# Mutating a minibinder against a Roseobacteraceae AAA family ATPase

Our target is an AAA family ATPase from Roseobacteraceae.

Target sequence: MKHMQRRFLIFGASAAGKTSLCEEVTRREPKLDYISASSVLHRLREDHPSTYSVDQAEMQIHLCVAIARVCDNRLEADFLIDGHLYMSKSSAAVPKAALQLLRPTMLLRVHASPALISKRRLALGRPRSSFQECVEDIKNEEHAGEALSKALQVPLETISPPLASSVEDILHRQPPQI

Starting minibinder: MESKEELFEELLKLKEKFDEKADEEGDKAAKSIVSYLFRIIGDEKNVSKAFLERFRRFMEDYLD

Predicted starting complex, target first:
């Protein structure tokens, strides 16, 4: 039977524990490849600095296209895509059309409390570290995820706490069609 | 069954209808996506058949 590629878009507020979780899960799951959206974006800006403007929405379009090309070059693999659904600097969600082109098959929201996120951001010297800013970031990502789940008609699951076993349980509940 | 050339030709046929609908709706993000994708697929050695199929599905879904 033909493998139907699964693309898990994992998102959440900065410092919720997403990156470490994704790295551990993909280390354990040999057919699940990790894509860091921030790493792809960094490479896009370095390769095309004068072509890719500071327009956040346009950059998200180029990012989603780049990720989609990676996925389509490895049809036998499943992907865990680590990214954001809300652009805090633009106070806007990532364009729906760009995410429709990417076509994630499932959404995973990583949740941690605002107090924990605030503490982590302060320790790391990150911006937006006040409790209220962390509440806003969590809320914006949550609302963007709910809207995207409805628009794409794909499942949305919340991961709290961010345990690799919780992600693996979800992966095994939805095996490829035979 | 379909070649990359056949997919590209079909994408060109879809482009007029897509642009018309996106212009009518003022959908700047959709216009930017399609404009960017046509620039990318102009270099055929960098684009897989699966990606052309994704692009076609995106356009067909938009026109529905």
């Amino acid at each position: 039977m033909k493998h139907m590629q699964r693309r898990f878009l994992i998102f959440g507020a900065s410092a919720a524990g997403k990156t470490s979780l994704c790295e551990e899960v993909t280390r354990r799951e040999p057919k699940l490849d990790y894509i860091s959206a921030s790493s792809v974006l960094h490479r896009l800006r370095e390769d095309h600095p004068s072509t890719y403007s500071v327009d956040q929405a346009e950059m998200q379009i180029h990012l989603c296209v780049a990720i989609a090309r990676v996925c389509d070059n490895r049809l036998e693999a499943d992907f865990l895509i680590d990214g954001h659904l809300y652009m805090s600097k633009s106070s806007a969600a990532v364009p729906k059309a760009a995410l429709q082109l990417l076509r994630p098959t499932m959404l995973l929201r990583v949740h941690a409390s605002p107090a924990l996120i605030s503490k982590r951001r302060l320790a790391l010297g990150r911006p937006r570290s006040s409790f209220q800013e962390c509440v806003e970031d969590i809320k914006n990502e949550e609302h963007a995820g709910e809207a995207l789940s409805k628009a794409l008609q794909v499942p949305l699951e919340t991961i709290s706490p961010p345990l690799a076993s919780s992600v693996e349980d979800i992966l095994h509940r939805q095996p490829p069609q035979i | 069954m379909e070649s990359k050339e056949e997919l590209f030709e079909e994408l060109l046929k879809l482009k007029e209808k897509f642009d018309e609908k996106a212009d009518e709706e003022g959908d700047k993000a959709a216009k930017s996506i399609v404009s960017y994708l046509f620039r990318i697929i102009g270099d055929e050695k960098n684009v897989s058949k699966a990606f052309l199929e994704r692009f076609r599905r995106f356009m067909e879904d938009y026109l529905d």

Every structure and binding change we discuss is a computer's prediction rather than an experimental observation.

## Step 1: I33M/Y36H/V47Y/R54Q

With I33M/Y36H/V47Y/R54Q, predicted affinity falls sharply from that of the parent, our best design so far. In the parent, binder Arg54 forms a salt bridge with target Asp72 and hydrogen-bonds to the backbone of Leu101 and Leu102. Glutamine lacks the charge for that bridge. But binder Ile33, Tyr36 and the peripheral Val47 change too, and the variant cannot be placed reliably, so we cannot single out a cause. We keep the parent.

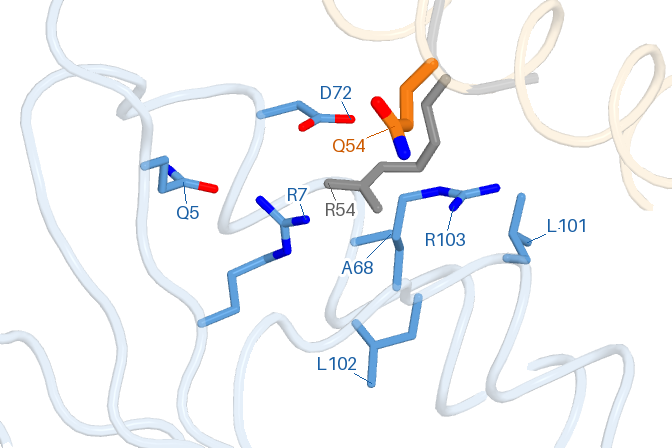
R54Q overlaid on the parent's pose near target Asp72, Leu101 and Leu102, with the old side chain gray, the new one orange and target residues blue. The close-ups each come from a single predicted structure, whose polar contacts are dashed; some don't hold up in repeat predictions, and the text doesn't count them.

## Step 2: S32K/I33L/F58Y

Predicted binding is greatly reduced by S32K/I33L/F58Y. On the binder's second helix, Ser32 grazes target Ile61, while Ile33 rests against Ile61, Ala97 and Ala98. On its third, Phe58 lies against target Ala97, Gln100 and Leu101, a mostly nonpolar patch where tyrosine's hydroxyl might lack a partner. With no dependable pose, that remains a guess, and the parent stands.

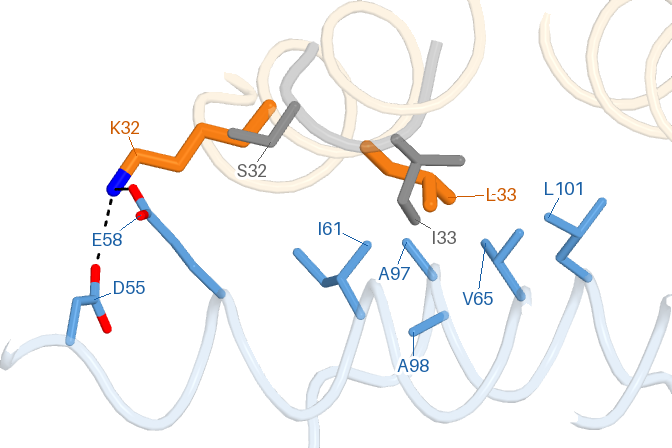
I33L and S32K, with target Asp55, Ile61, Ala97 and Leu101.

## Step 3: A29W/Y36L/F58H

Next comes A29W/Y36L/F58H, and predicted affinity drops steeply. The parent's Tyr36 covers target His62 and Val65, and leucine offers them less surface. Histidine makes binder position 58 more polar, while tryptophan adds bulk where Ala29 only skims target Ile61, Pro95 and Ala97. Any of these could explain why the variant finds no clear placement. We set it aside.

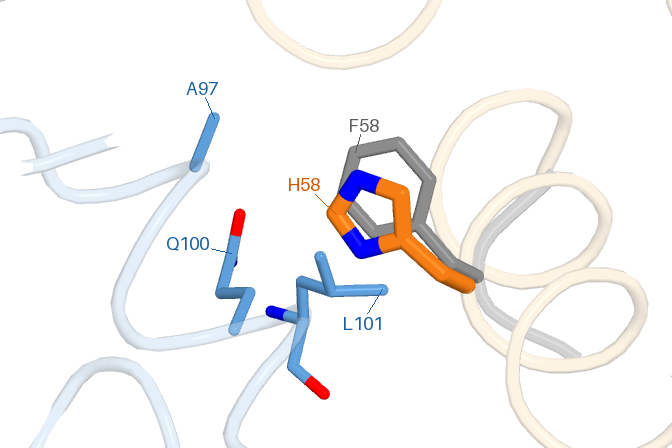
F58H on the parent's pose, beside target Ala97, Gln100 and Leu101.

## Step 4: A29F/Y36L/F51Y/F58Y

A29F/Y36L/F51Y/F58Y leaves predicted binding far below the parent's. Binder Phe51, on the third helix, sits against target Val65 and Arg69. Both it and Phe58 gain a hydroxyl, which is costly to bury without a hydrogen bond. Binder position 29 also grows and 36 loses its ring. The resulting pose is too uncertain to separate these effects, and nothing carries forward.

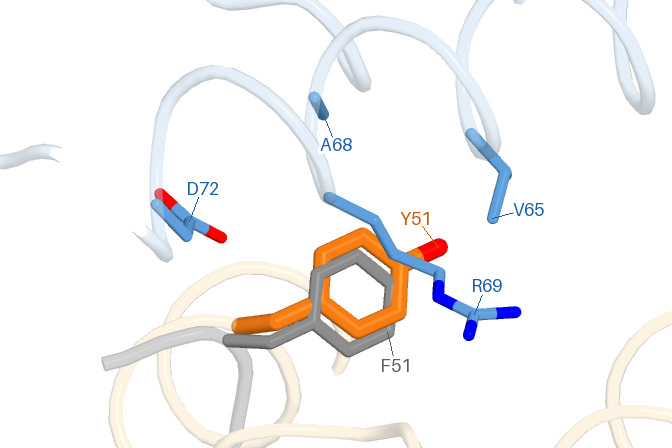
F51Y among target Val65, Ala68, Arg69 and Asp72.

## Step 5: A30L/L37M/A50F/F58L

For A30L/L37M/A50F/F58L, predicted affinity falls a long way. Notice that everything stays hydrophobic, so shape is a plausible issue. Binder Ala30, near target Ala97, and Ala50, against Asp72 and Leu75, both become larger. Binder Leu37, touching target Val65 and Leu101, becomes more flexible, and Phe58 loses its flat ring. No convincing complex emerges, so we stay with the parent.

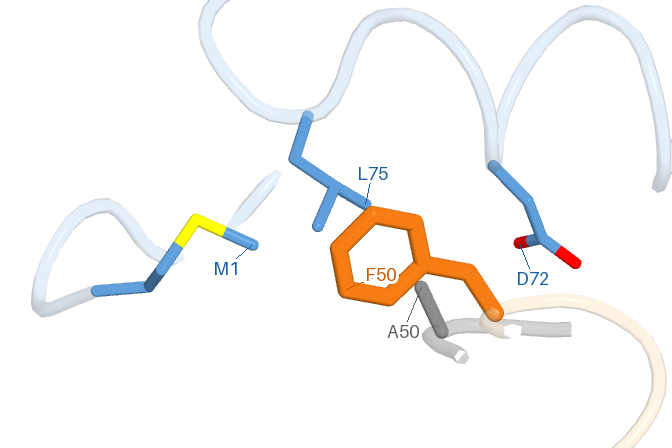
A50F near target Asp72 and Leu75.

## Step 6: Y36I/I40Y/R54L/R57Y

We see a large reduction in predicted binding with Y36I/I40Y/R54L/R57Y. Binder Arg54 and Arg57 sit near target Arg7 and Arg103 respectively, so removing them could ease repulsion. Yet leucine can make neither the salt bridge nor the hydrogen bonds of Arg54. The binder also loses the Tyr36 ring and enlarges Ile40, at the fringe of target Val65 and Arg69. Its placement becomes uncertain, and we discard it.

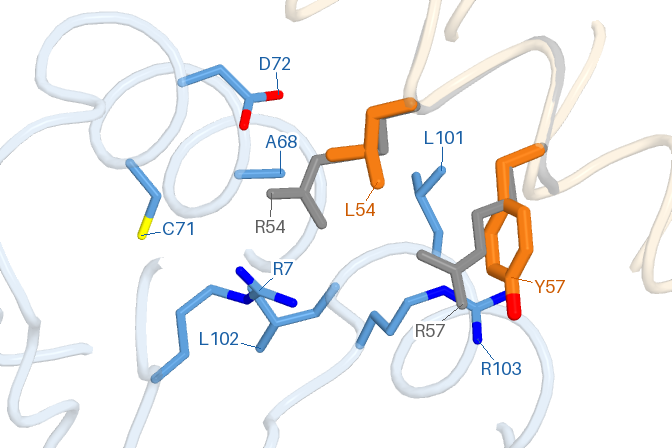
R54L and R57Y superimposed on the parent's pose, with target Arg7, Asp72 and Arg103.

## Step 7: S32K/Y36F/R54E

Predicted affinity falls heavily with S32K/Y36F/R54E. Binder position 32 gains a charge and Tyr36 loses only its hydroxyl. The charge reversal at binder position 54 is the natural suspect, since it puts an acid beside target Asp72 where a salt bridge used to be. There is no trustworthy pose to confirm this. The parent remains.

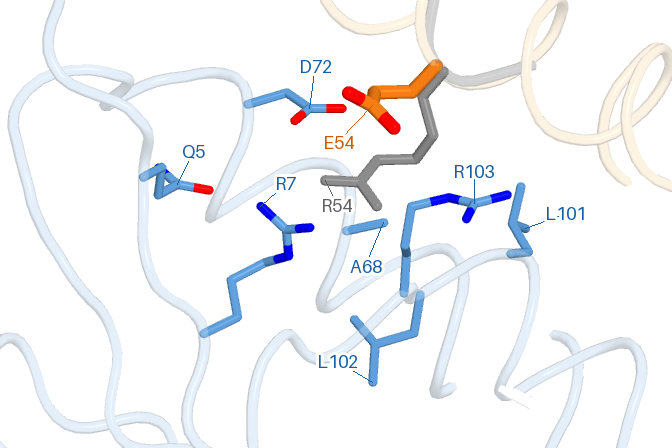
R54E in the parent's pose, near target Arg7, Asp72 and Leu101.

## Step 8: V47Y/S48D/F58Y

Under V47Y/S48D/F58Y, predicted binding is strongly reduced. Binder Val47 and Ser48 occupy a loop that only brushes the target, the first at Arg69, the second at Asp72 and Asn73. The new aspartate might be repelled by target Asp72, and binder position 58 again brings a hydroxyl toward nonpolar surface. The variant does not settle into a clear pose, and we drop it.

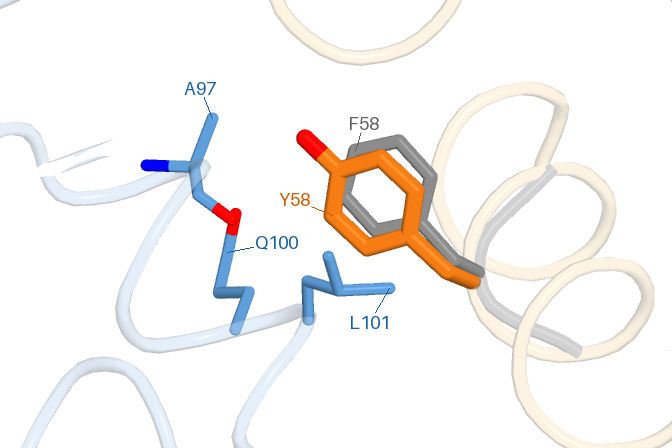
F58Y laid over the parent's pose, with target Ala97, Gln100 and Leu101.

## Step 9: I33V/Y36H/S48Y/R54Y

Now take I33V/Y36H/S48Y/R54Y: predicted affinity falls markedly. Valine at binder position 33 has less reach toward target Ile61, histidine shrinks the ring at 36, and tyrosine enlarges loop position 48. Tyrosine at 54 can donate a hydrogen bond but offers target Asp72 no positive charge. These losses may add up, though the new contacts cannot be read reliably. We return to the parent.

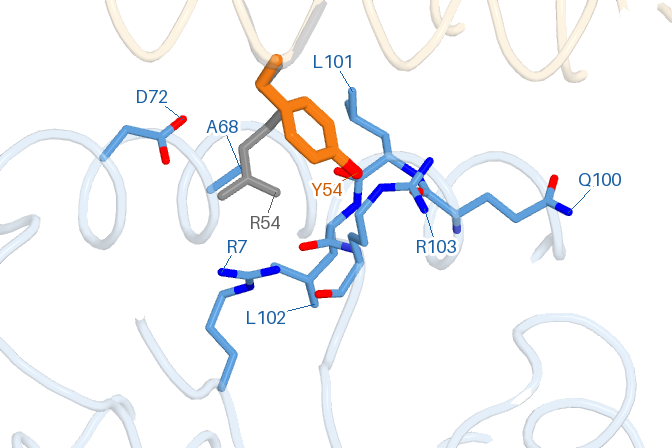
R54Y overlaid on the parent's pose, among target Ala68, Asp72, Leu101 and Leu102.

## Step 10: F51H/R54E/D61P

F51H/R54E/D61P brings a severe reduction in predicted binding. All three mutations lie on the binder's third helix. They remove the groups that form salt bridges from binder Arg54 to target Asp72 and from binder Asp61 to target Arg103. Histidine is also a more polar neighbor for target Val65, and proline may distort the helix end. The complex is poorly defined, and the parent stays.

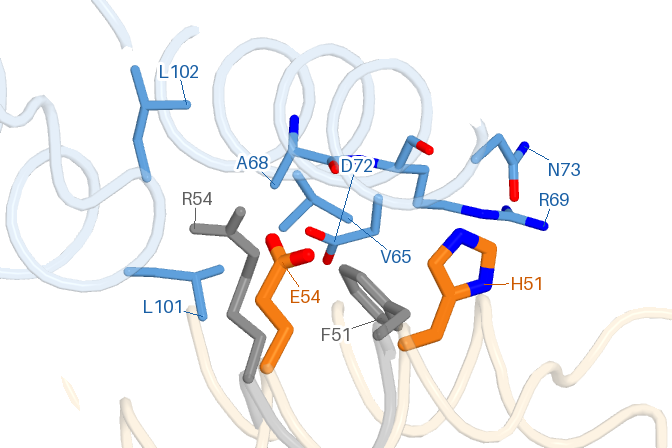
R54E and F51H placed on the parent's pose, with target Val65, Arg69 and Asp72.

## Step 11: A29F/L37F/A50K/F58W

Going to A29F/L37F/A50K/F58W, predicted affinity falls far below the parent's. Lysine at binder position 50 could in principle pair with target Asp72. But all four side chains grow, including Leu37 and Phe58, which both already touch target Leu101. Crowding is a reasonable inference, although we have no secure pose to inspect. We keep none of them.

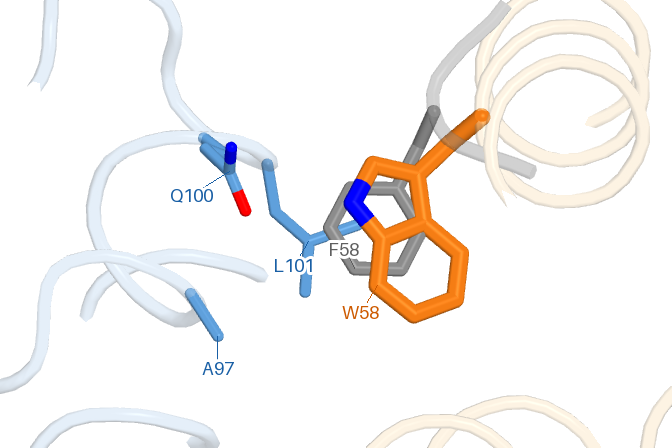
F58W beside target Ala97, Gln100 and Leu101.

## Step 12: A29W/A30F/I40K/R57E

Predicted binding is again much reduced, this time by A29W/A30F/I40K/R57E. Glutamate at binder position 57 ought to suit target Arg103. However, lysine at 40 brings positive charge near target Arg69, and two large rings replace alanines close to target Ala97. Those may outweigh any benefit. The variant's position is unresolved, and the parent holds.

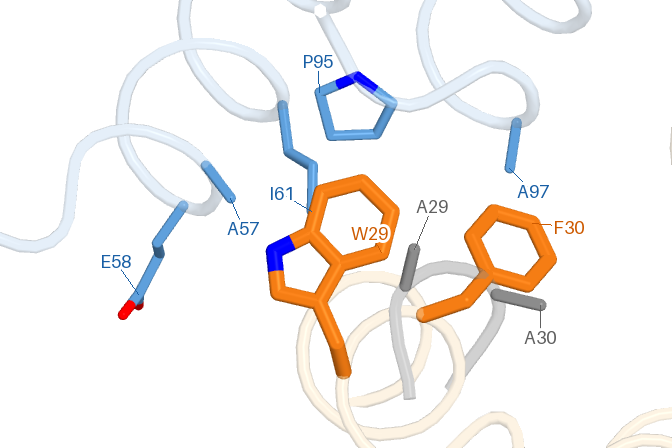
A29W and A30F on the parent's pose, near target Ile61, Pro95 and Ala97.

## Step 13: I33W/F58W/D61Y

With I33W/F58W/D61Y, the fall in predicted affinity is large. Binder Ile33 and Phe58 share target Ala97 as a neighbor, and there may be too little room for two tryptophans. Tyrosine at binder position 61 also gives up the charge that pairs with target Arg103. No credible pose results, so we keep the parent.

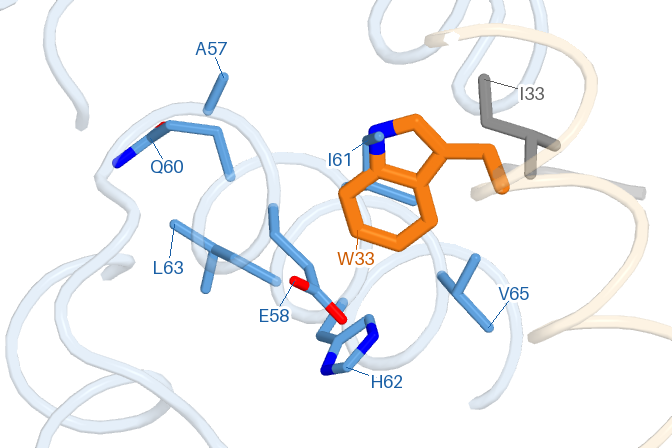
I33W superimposed on the parent's pose, with target Ala57, Ile61, His62 and Val65.

## Step 14: S32K/I33L/R57S

S32K/I33L/R57S improves predicted binding. Where binder Ser32 only grazed target Ile61, Lys32 forms a salt bridge with target Asp55. Binder Leu33 keeps target Ile61 and Ala97 and trades Ala98 for Leu101, a good hydrophobic match. Binder Ser57 makes no lasting contact, but it removes the positive charge that lay against target Arg103.

Recall that S32K/I33L also appeared in step 2, alongside F58Y. The opposite outcomes suggest that F58Y hurts, that R57S helps, or both. No mutation is tested alone, so they share the credit, and this becomes the parent.

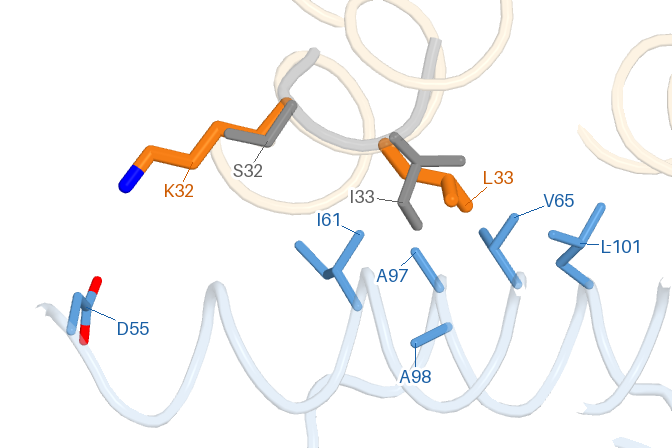
I33L and S32K, with target Asp55, Ile61, Ala97 and Leu101.

## Step 15: F8K/E20K/A29D/G42K

Predicted affinity rises with F8K/E20K/A29D/G42K. Binder Ala29 had light contact with target Ile61, Pro95 and Ala97, whereas Asp29 settles against Pro95. Aspartate is much smaller than the rings tried here earlier, which may suit this edge. Binder positions 8 and 20, on the first helix, and 42, on the second, have no persistent target contact before or after. The contacts therefore do not really explain the gain. All four mutations pass into the new parent.

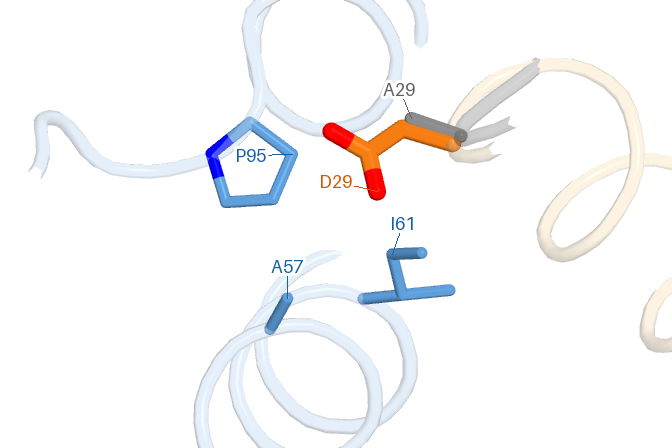
A29D near target Ala57, Ile61 and Pro95.

## Step 16: L33F/E44I/S48N/A50E

From this parent, L33F/E44I/S48N/A50E sharply reduces predicted binding. Glu44, in the binder's loop, now forms a salt bridge with target Arg69, which isoleucine cannot maintain. Glutamate at binder position 50 puts an acid beside target Asp72, and phenylalanine may overfill Leu33's place among target Ile61, Ala97 and Leu101. S48N looks milder, but without a reliable pose we cannot divide the blame. The parent stays.

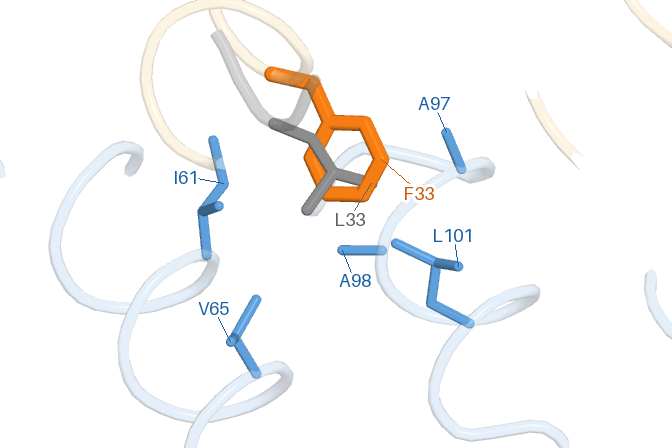
L33F among target Ile61, Val65, Ala97 and Leu101.

## Step 17: L37W/R39N/F58Y

For L37W/R39N/F58Y, predicted affinity falls steeply. Binder Arg39 has only a glancing contact with target His62 to lose. Tryptophan, though, may be too large for Leu37's place against target Val65 and Leu101, and binder position 58 once more gains a hydroxyl. The variant has no well-defined placement, and we retain the parent.

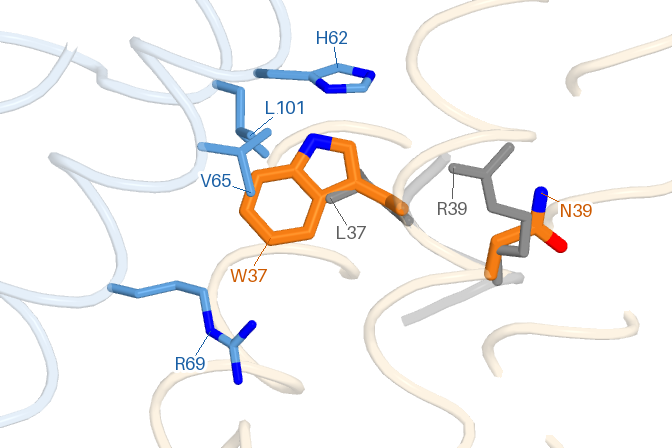
L37W and R39N overlaid on the parent's pose, with target His62, Val65, Arg69 and Leu101.

## The resulting design: F8K/E20K/A29D/S32K/I33L/G42K/R57S

The best design is the one from step 15. Its predicted binding is greatly improved over the start, and its interface is modelled with confidence.

Final sequence: MESKEELKEELLKLKEKFDKKADEEGDKDAKKLVSYLFRIIKDEKNVSKAFLERFRSFMEDYLD

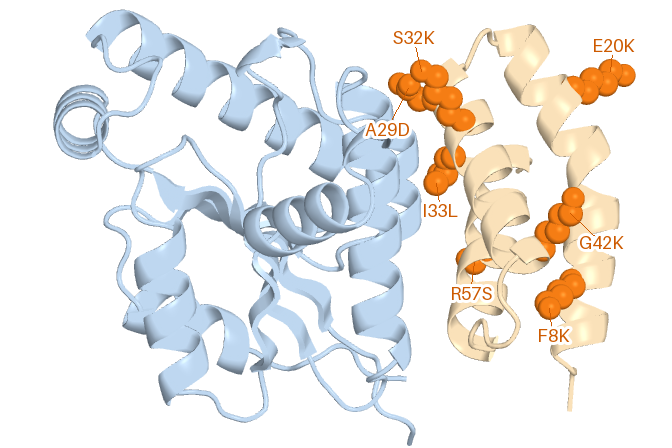
The whole final complex, with the target pale blue, the binder pale orange and side chains that differ from the start as orange spheres.

So what does this target want? The predictions favor a closely fitted hydrophobic center on the binder's second and third helices. Leu33 and Leu37 cover target Ile61, Val65, Ala97 and Leu101. Tyr36 meets target His62 and Val65, Phe51 meets Val65 and Arg69, and Phe58 meets Ala97, Gln100 and Leu101.

Around that center, they favor complementary charges: binder Lys32 with target Asp55, binder Glu44 with target Arg69, and binder Asp61 with target Arg103. Binder Arg54 both pairs with target Asp72 and hydrogen-bonds to the target backbone. Compact side chains fit at binder positions 29, 30 and 50, and a small neutral one at 57 avoids repelling target Arg103.

The predictions argue against large rings at binder positions 29, 30, 33 and 37, acids beside target Asp72, and replacing Tyr36, Arg54 or Phe58. Every variant that changes one of those three fares far worse. Because mutations always come in groups, take these as predicted patterns rather than proof about any single residue.